# Mutations in a nanobody modelled against a Rhodococcus DUF2505 protein

The starting design was a nanobody that laid its CDR2 along a helix of the target, a DUF2505 domain-containing protein from an unclassified Rhodococcus, and set its CDR3 between helices and strands. All structures and binding effects were computed, not measured.

Target sequence: MPKSFATTIELEHDLEAVHAALTDEAYWQFRLRESASAEVTIESPGPGALSVKVVETTDPEKFPAVVRAVVRGPMKIERTDSWGPLVDSRAKGQFGGRSNAIPVTIKGTFVLRGTNSGCAIDVEGSVKVKIPLVGGQIESLAKQMVMQMIERDGGEIHDWLTR

Starting nanobody: EVQLQASGGGFVQPGGSLRLSCAASGYTLSDYRMGWFRQAPGKEREFVSAIYGVYSSYTYYADSVKGRFTISRDNSKNTVYLQMNSLRAEDTATYYCAPLRFSFSFLVVSDYDYWGQGTQVTVSS

A model of the two together, with the target as the first chain:
Amino acid sequence: MPKSFATTIELEHDLEAVHAALTDEAYWQFRLRESASAEVTIESPGPGALSVKVVETTDPEKFPAVVRAVVRGPMKIERTDSWGPLVDSRAKGQFGGRSNAIPVTIKGTFVLRGTNSGCAIDVEGSVKVKIPLVGGQIESLAKQMVMQMIERDGGEIHDWLTR
Amino acid sequence: EVQLQASGGGFVQPGGSLRLSCAASGYTLSDYRMGWFRQAPGKEREFVSAIYGVYSSYTYYADSVKGRFTISRDNSKNTVYLQMNSLRAEDTATYYCAPLRFSFSFLVVSDYDYWGQGTQVTVSS
């Protein structure tokens, strides 16, 4: 019933540089530069690790009609990202997403690894929406939105490292 | 005032190709992430493609156009392009370009988005 997804982000940057960005609070402030209304919590659970939680309020009118039909009131979207330390040329991460307005659960994992041309992030995850009748349609839309966000994340890492 | 002008539309047979252009006045396109959107009669505007990052080739495509459409940028001409190949009847729509504003949690278009008139693409035999 949950919709699964998988993709790989290829990056032409050193593994260590990408990991340093992902575990650097300054990088996450850079990511948030267009999100002035966001509520953000950033914590370091240990050396070479970082946990980020962002809650943003959005206008439901920016979403397709099937979503607008089920949204109650102002829509808040929460995203969490966490990254662990670089061990044996790999780092593991997790991400999650949810909303107060729709019973959606997004969750997944990241694996950062080296490649011949730089590094890559392998992404696996799933989306579940607990709404009778239209839940599958909204799950498909949410999966597409998550895939777009993941591609955007790759571009943000690149922009940060080349600024 | 930012003004975006999409052009290059037209009438084409299925399997044909078109190249759309997006030019801006009032700001430098290389400072922004840019996207293409389309709206068919009676349907909501939908995402087509985006080009992310100033110095990167990171791009994204809606599943319906992946492998057929290519987005690109020419900063020397302050222009973004959408090359559309293997066109199908369902690609018929008015196409728009817009700067993208990303929130941390989702993709949004800039608060100052001005869609303009767009450019009509009609695919019919």
């Amino acid at each position: 019933m949950p919709k699964s997804f998988a993709t790989t982000i290829e990056l032409e940057h050193d593994l260590e540089a990408v990991h340093a960005a992902l575990t650097d609070e300054a990088y996450w402030q850079f990511r948030l530069r267009e999100s002035a209304s966001a509520e953000v919590t950033i914590e370091s659970p240990g050396p070479g690790a970082l946990s980020v939680k962002v809650v943003e309020t959005t206008d439901p009118e920016k979403f397709p009609a099937v979503v607008r039909a089920v949204v109650r009131g102002p829509m808040k979207i929460e995203r969490t990202d966490s990254w662990g330390p670089l061990v044996d040329s790999r780092a593991k991460g997790q991400f999650g997403g949810r909303s107060n307005a729709i019973p959606v659960t997004i969750k997944g994992t990241f694996v950062l690894r080296g490649t011949n041309s730089g590094c890559a992030i392998d992404v696996e995850g799933s989306v579940k929406v607990k709404i009778p009748l239209v839940g599958g349609q909204i799950e498909s839309l949410a999966k597409q939105m998550v895939m777009q966000m993941i591609e955007r994340d790759g571009g943000e890492i690149h922009d940060w490292l080349t600024r | 005032e930012v003004q975006l002008q999409a052009s290059g539309g037209g009438f084409v047979q299925p399997g044909g190709s078109l190249r759309l252009s997006c030019a801006a006045s009032g700001y430098t396109l290389s400072d922004y992430r840019m996207g293409w959107f389309r709206q068919a009669p009676g349907k909501e505007r939908e995402f087509v493609s985006a080009i992310y990052g100033v110095y990167s080739s990171y791009t994204y495509y809606a599943d319906s156009v992946k492998g057929r459409f290519t987005i690109s940028r020419d900063n020397s001409k302050n222009t973004v392009y959408l090359q559309m190949n293997s066109l199908r009847a369902e690609d018929t729509a008015t196409y728009y370009c817009a700067p993208l504003r990303f929130s941390f949690s989702f993709l949004v278009v800039s608060d100052y988005d001005y869609w303009g008139q767009g450019t009509q693409v009609t695919v019919s035999s």

Numbering is sequential along each chain. Mutations refer to the nanobody, and each step was compared with the baseline, the best design up to that point.

## Step 1: S57D

Ser57, in CDR2, had no persistent contact with the target. The S57D variant's engagement likely faded. No reliable pose emerged, leaving the cause unclear.

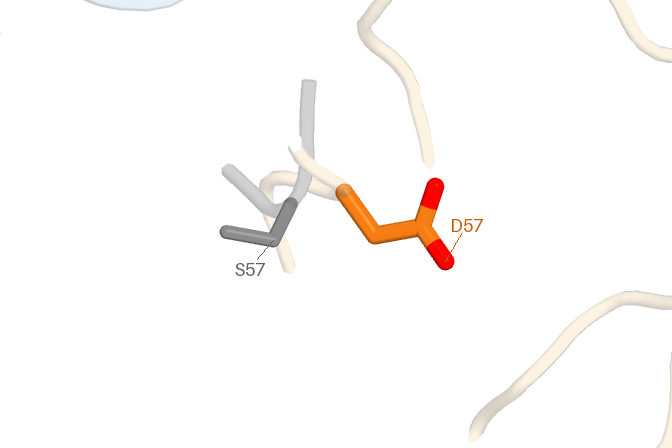
S57D, with no target residue near enough to draw; close-ups show old side chains in gray, new ones in orange and target residues in blue. Throughout, dashed lines are the polar contacts of just the one model drawn; the text counts only contacts that most of the models share.

## Step 2: R33F and Y55R

CDR1 Arg33 formed salt bridges with target Glu34 and Glu156, despite lying near the target's own Arg33. CDR2 Tyr55 touched target Thr162 and hydrogen-bonded through its backbone to His158. The pair's predicted effect on binding was negative. The variant could not be placed with confidence; losing the salt bridges may have contributed.

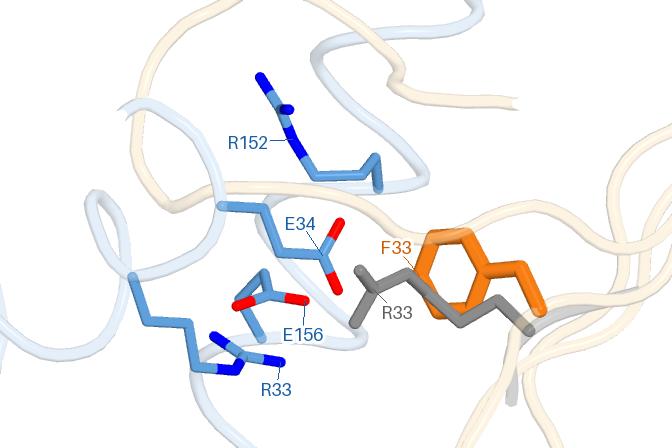
R33F, overlaid on the earlier pose, with target Arg33, Glu34, Arg152 and Glu156.

## Step 3: F104I

CDR3 Phe104 nestled among target Trp28, Arg31, Leu32, Val54 and Arg79. F104I made predicted binding weaker. The pose became uncertain, perhaps because a smaller, branched side chain could not fill the ring's place.

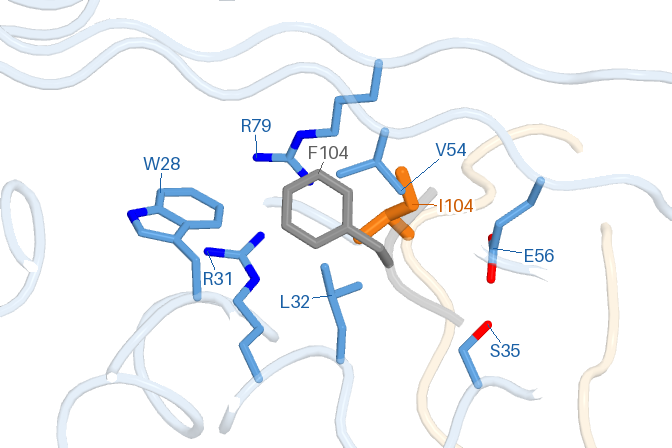
F104I with target Trp28, Arg31, Leu32, Ser35, Val54, Glu56 and Arg79.

## Step 4: S105F

CDR3 Ser105 hydrogen-bonded to target Glu56 through both backbone and side chain, and touched Ile77. The S105F variant's engagement likely remained steady. Phe105 kept the backbone bond and lay against target Glu56, Ile77, Arg79 and Met149, while framework Glu44 lost its contacts. Gains and losses may have cancelled, and the baseline stood.

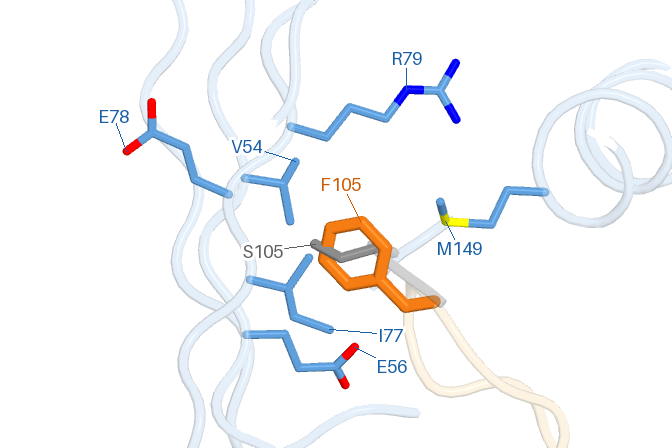
S105F with target Val54, Glu56, Ile77, Glu78, Arg79 and Met149.

## Step 5: Y52S and S103L

CDR2 Tyr52 rested against target Glu151 and Arg152, and the backbone of CDR3 Ser103 hydrogen-bonded to the same arginine. The computed effect on binding was negative. No dependable pose was found, and the two mutations' contributions could not be separated.

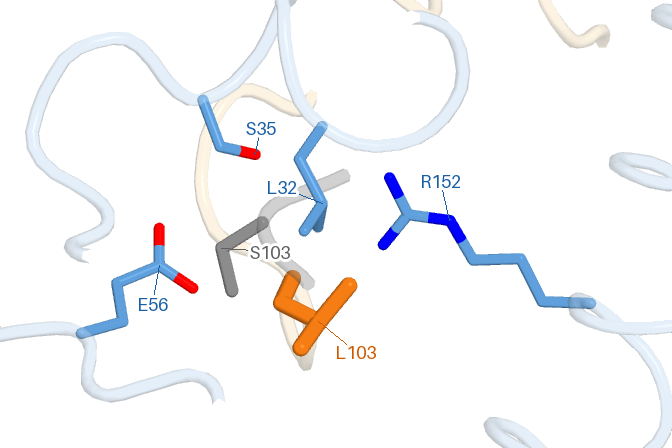
S103L with target Leu32, Ser35, Glu56 and Arg152.

## Step 6: Y52T

Tyr52, lying against target Glu151 and Arg152, was replaced alone. Y52T made predicted binding essentially no different and was not kept. Thr52 only grazed target Asp159, but nanobody Tyr60 and Phe106 gained contacts with target Arg152, possibly compensating for the missing ring.

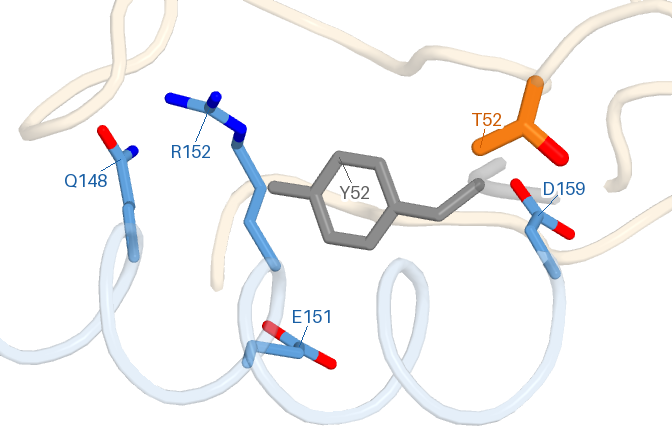
Y52T with target Gln148, Glu151, Arg152 and Asp159.

## Step 7: F102W

CDR3 Phe102 leaned on target Arg152 and made a backbone hydrogen bond to Glu34. The F102W variant's engagement likely faded. Its placement was unresolved; the larger indole may have been hard to accommodate.

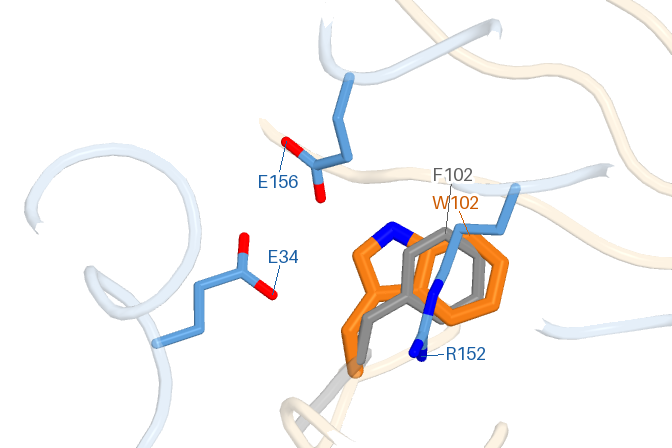
F102W with target Glu34, Arg152 and Glu156.

## Step 8: Y52I and S56H

In CDR2, Tyr52 contacted target Glu151 and Arg152, and Ser56 touched target His158. The pair's modelled effect on binding was negative. Without a trustworthy pose, neither mutation could be singled out.

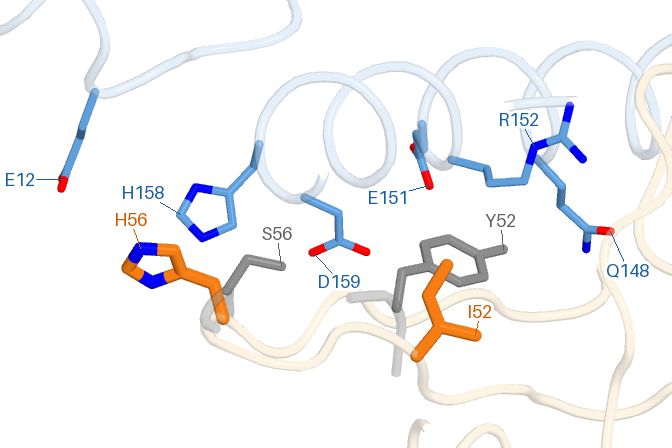
Y52I and S56H with target Glu12, Gln148, Glu151, Arg152, His158 and Asp159.

## Step 9: D111W

CDR3 Asp111 only brushed target Lys62. D111W made predicted binding stronger and entered the baseline. Trp111 had no lasting target contact, while nanobody Tyr55 traded its contact with target Thr162 for a backbone hydrogen bond to Asp159. The benefit may have been indirect, through loop shape, as the contacts did not clearly explain it.

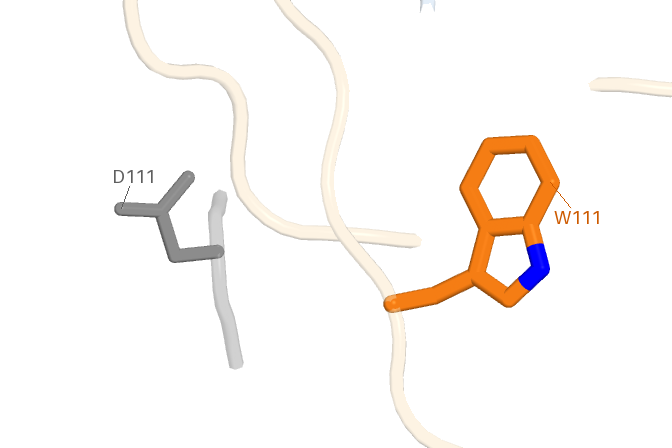
D111W, with the old binder overlaid on the new pose and no target residue near enough to draw.

## Step 10: F102P and L107F

In CDR3, Phe102 contacted target Glu34 and Arg152, whereas Leu107 scarcely reached Gln148. The variant's engagement likely intensified, and both mutations were carried forward.

The pose shifted. Pro102 lay against target Glu34, and Phe107 settled among target Phe63, Ile77, Val104, Ile106, Ala142 and Met145. Nanobody Tyr52 and Gly53 gained contacts with target Asp159. An aromatic ring plausibly suited the hydrophobic patch, and proline may have stiffened the loop, but neither was tested alone.

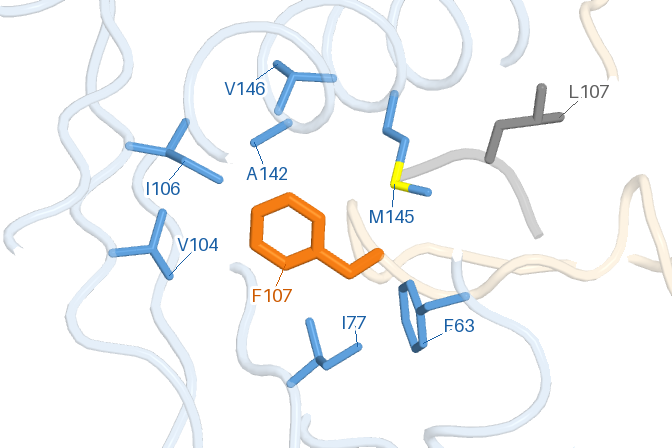
L107F, with the old binder overlaid on the new pose, among target Phe63, Ile77, Val104, Ile106, Ala142, Met145 and Val146.

## Step 11: S103L

Ser103 now made a backbone hydrogen bond to target Arg31. The predicted effect of S103L on binding was strongly negative. No convincing pose remained, suggesting that this part of CDR3 needed a small or polar residue.

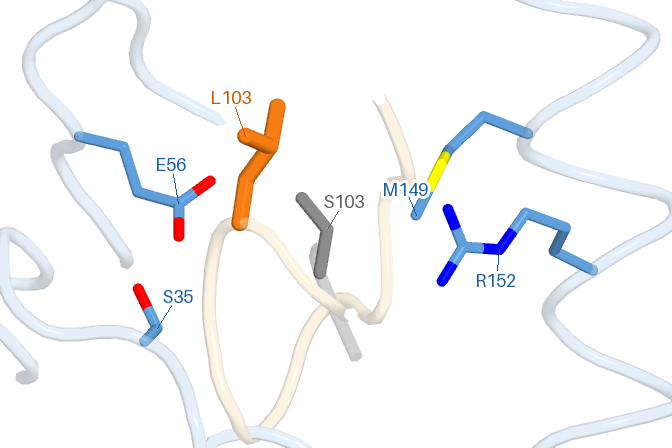
S103L, overlaid on the earlier pose, with target Ser35, Glu56, Met149 and Arg152.

## Step 12: S105L

Ser105 hydrogen-bonded to target Glu56 and touched Ile77. S105L made predicted binding much weaker. The pose was left undefined. Losing the hydroxyl may have mattered in the shifted arrangement, although the original baseline had tolerated phenylalanine here.

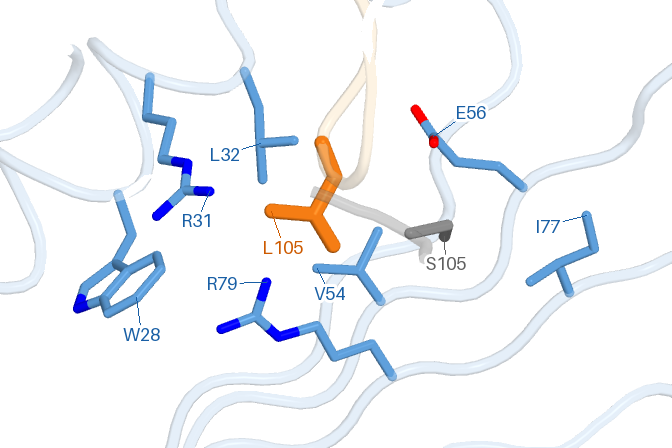
S105L, overlaid on the earlier pose, with target Trp28, Arg31, Leu32, Val54, Glu56, Ile77 and Arg79.

## Step 13: S57D

In this baseline, Ser57 lightly touched target His158. The S57D variant's engagement likely faded. Asp57 kept that marginal contact, while nanobody Phe104 lost a backbone bond to target Arg79 and Phe106 lost contact with target Phe95. Local contacts offered no explanation.

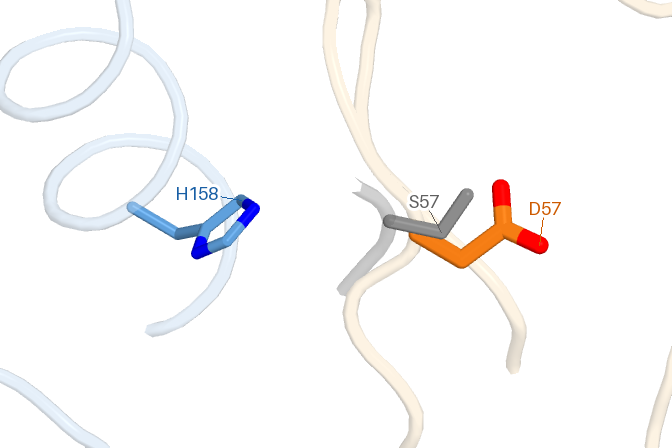
S57D with target His158.

## Step 14: S110D

CDR3 Ser110 hydrogen-bonded to target Arg152. The computed effect of S110D on binding was positive, and it joined the baseline. Asp110 formed a salt bridge with that arginine and a hydrogen bond to target Gln148. Charge pairing probably helped, alongside new hydrogen bonds from nanobody Tyr58 and Phe104 to target Glu151 and Glu56, respectively.

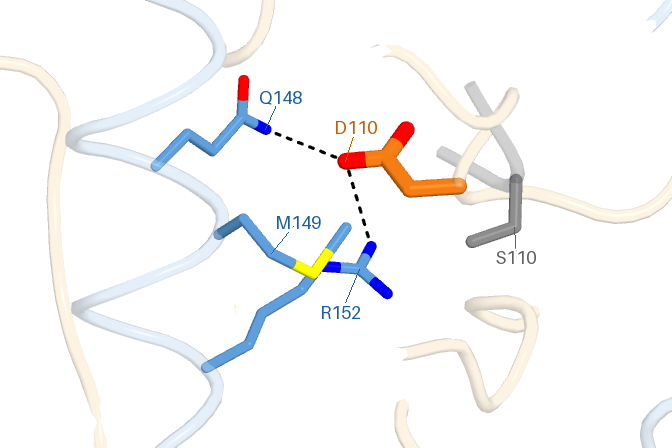
S110D with target Gln148, Met149 and Arg152.

## Step 15: Y52K and S105L

Tyr52 covered target Gly155, Glu156 and Asp159. Ser105 hydrogen-bonded to target Glu56 and the backbones of Val54 and Ile77. Together, the mutations made predicted binding much weaker.

The pose moved. Lys52 formed salt bridges with target Glu156 and Asp159 but approached the target's positively charged Arg33, and the nanobody's Arg33 lost both those acidic partners. Leu105 gained packing but retained only its backbone bond to target Glu56. Competition between the charges and loss of the hydroxyl may both have contributed.

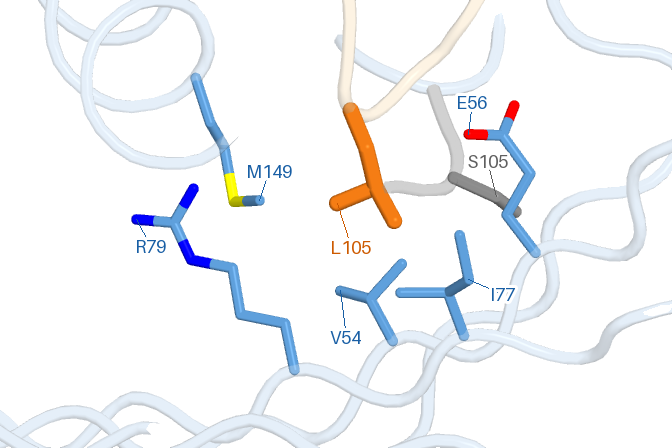
S105L, with the old binder overlaid on the new pose, beside target Val54, Glu56, Ile77, Arg79 and Met149.

## Step 16: S103L

Ser103 made only glancing contacts with target Arg31, Glu56 and Met149. The S103L variant's engagement likely faded sharply. Leu103 gained a backbone bond to target Arg31, while nanobody Ser105 lost its bond to target Val54. These modest changes hardly explained so large a drop, though leucine may have strained the loop.

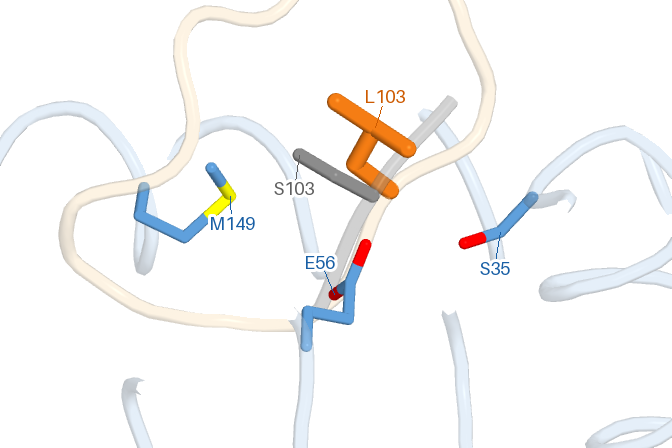
S103L with target Ser35, Glu56 and Met149.

## Step 17: R33K and G53F

Nanobody Arg33 formed salt bridges with target Glu156 and Asp159, and the backbone of CDR2 Gly53 hydrogen-bonded to that aspartate. The pair's predicted effect on binding was strongly negative. No credible pose was obtained. Lysine's shorter reach, or bulk in place of glycine, could have been responsible.

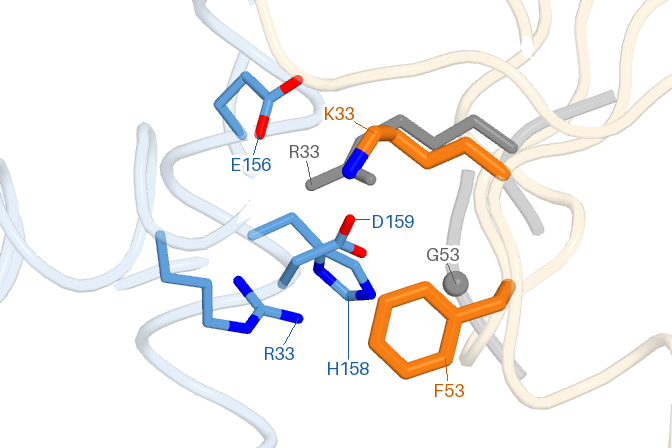
R33K and G53F with target Arg33, Glu156, His158 and Asp159.

## The final design

The best design came from step 14 and carried F102P, L107F, S110D and D111W. Its predicted binding was far better than that of the start, with moderate confidence in the modelled interface.

Final nanobody: EVQLQASGGGFVQPGGSLRLSCAASGYTLSDYRMGWFRQAPGKEREFVSAIYGVYSSYTYYADSVKGRFTISRDNSKNTVYLQMNSLRAEDTATYYCAPLRPSFSFFVVDWYDYWGQGTQVTVSS

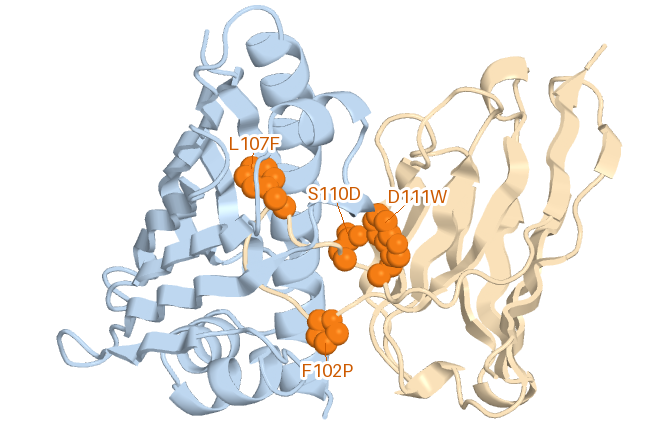
The final complex, with the target pale blue, the nanobody pale orange and mutated side chains as orange spheres.

## What the target wanted from a binder

The predictions favored an aromatic CDR3 lodged between the target's helices and strands. Phe104 sat by target Trp28 and Val54, Phe106 by target Phe95 and Met149, and Phe107, introduced together with Pro102, by target Phe63 and Met145. Small serines suited positions 103 and 105, the latter bonding to the target's strands. Trp111 was favored for unclear reasons.

Along the target's helix, the models favored complementary charges: nanobody Asp110 opposite target Arg152, and nanobody Arg33 opposite target Glu156 and Asp159. Tyr52, Gly53, Tyr58 and Tyr60 of the nanobody lined this helix, although threonine was tolerated at 52 in the starting design.

The predictions argued against leucine at 103 or 105, isoleucine at 104, tryptophan at 102 and aspartate at 57. Both pairs that replaced the nanobody's Arg33 also fared poorly, though its role was never isolated.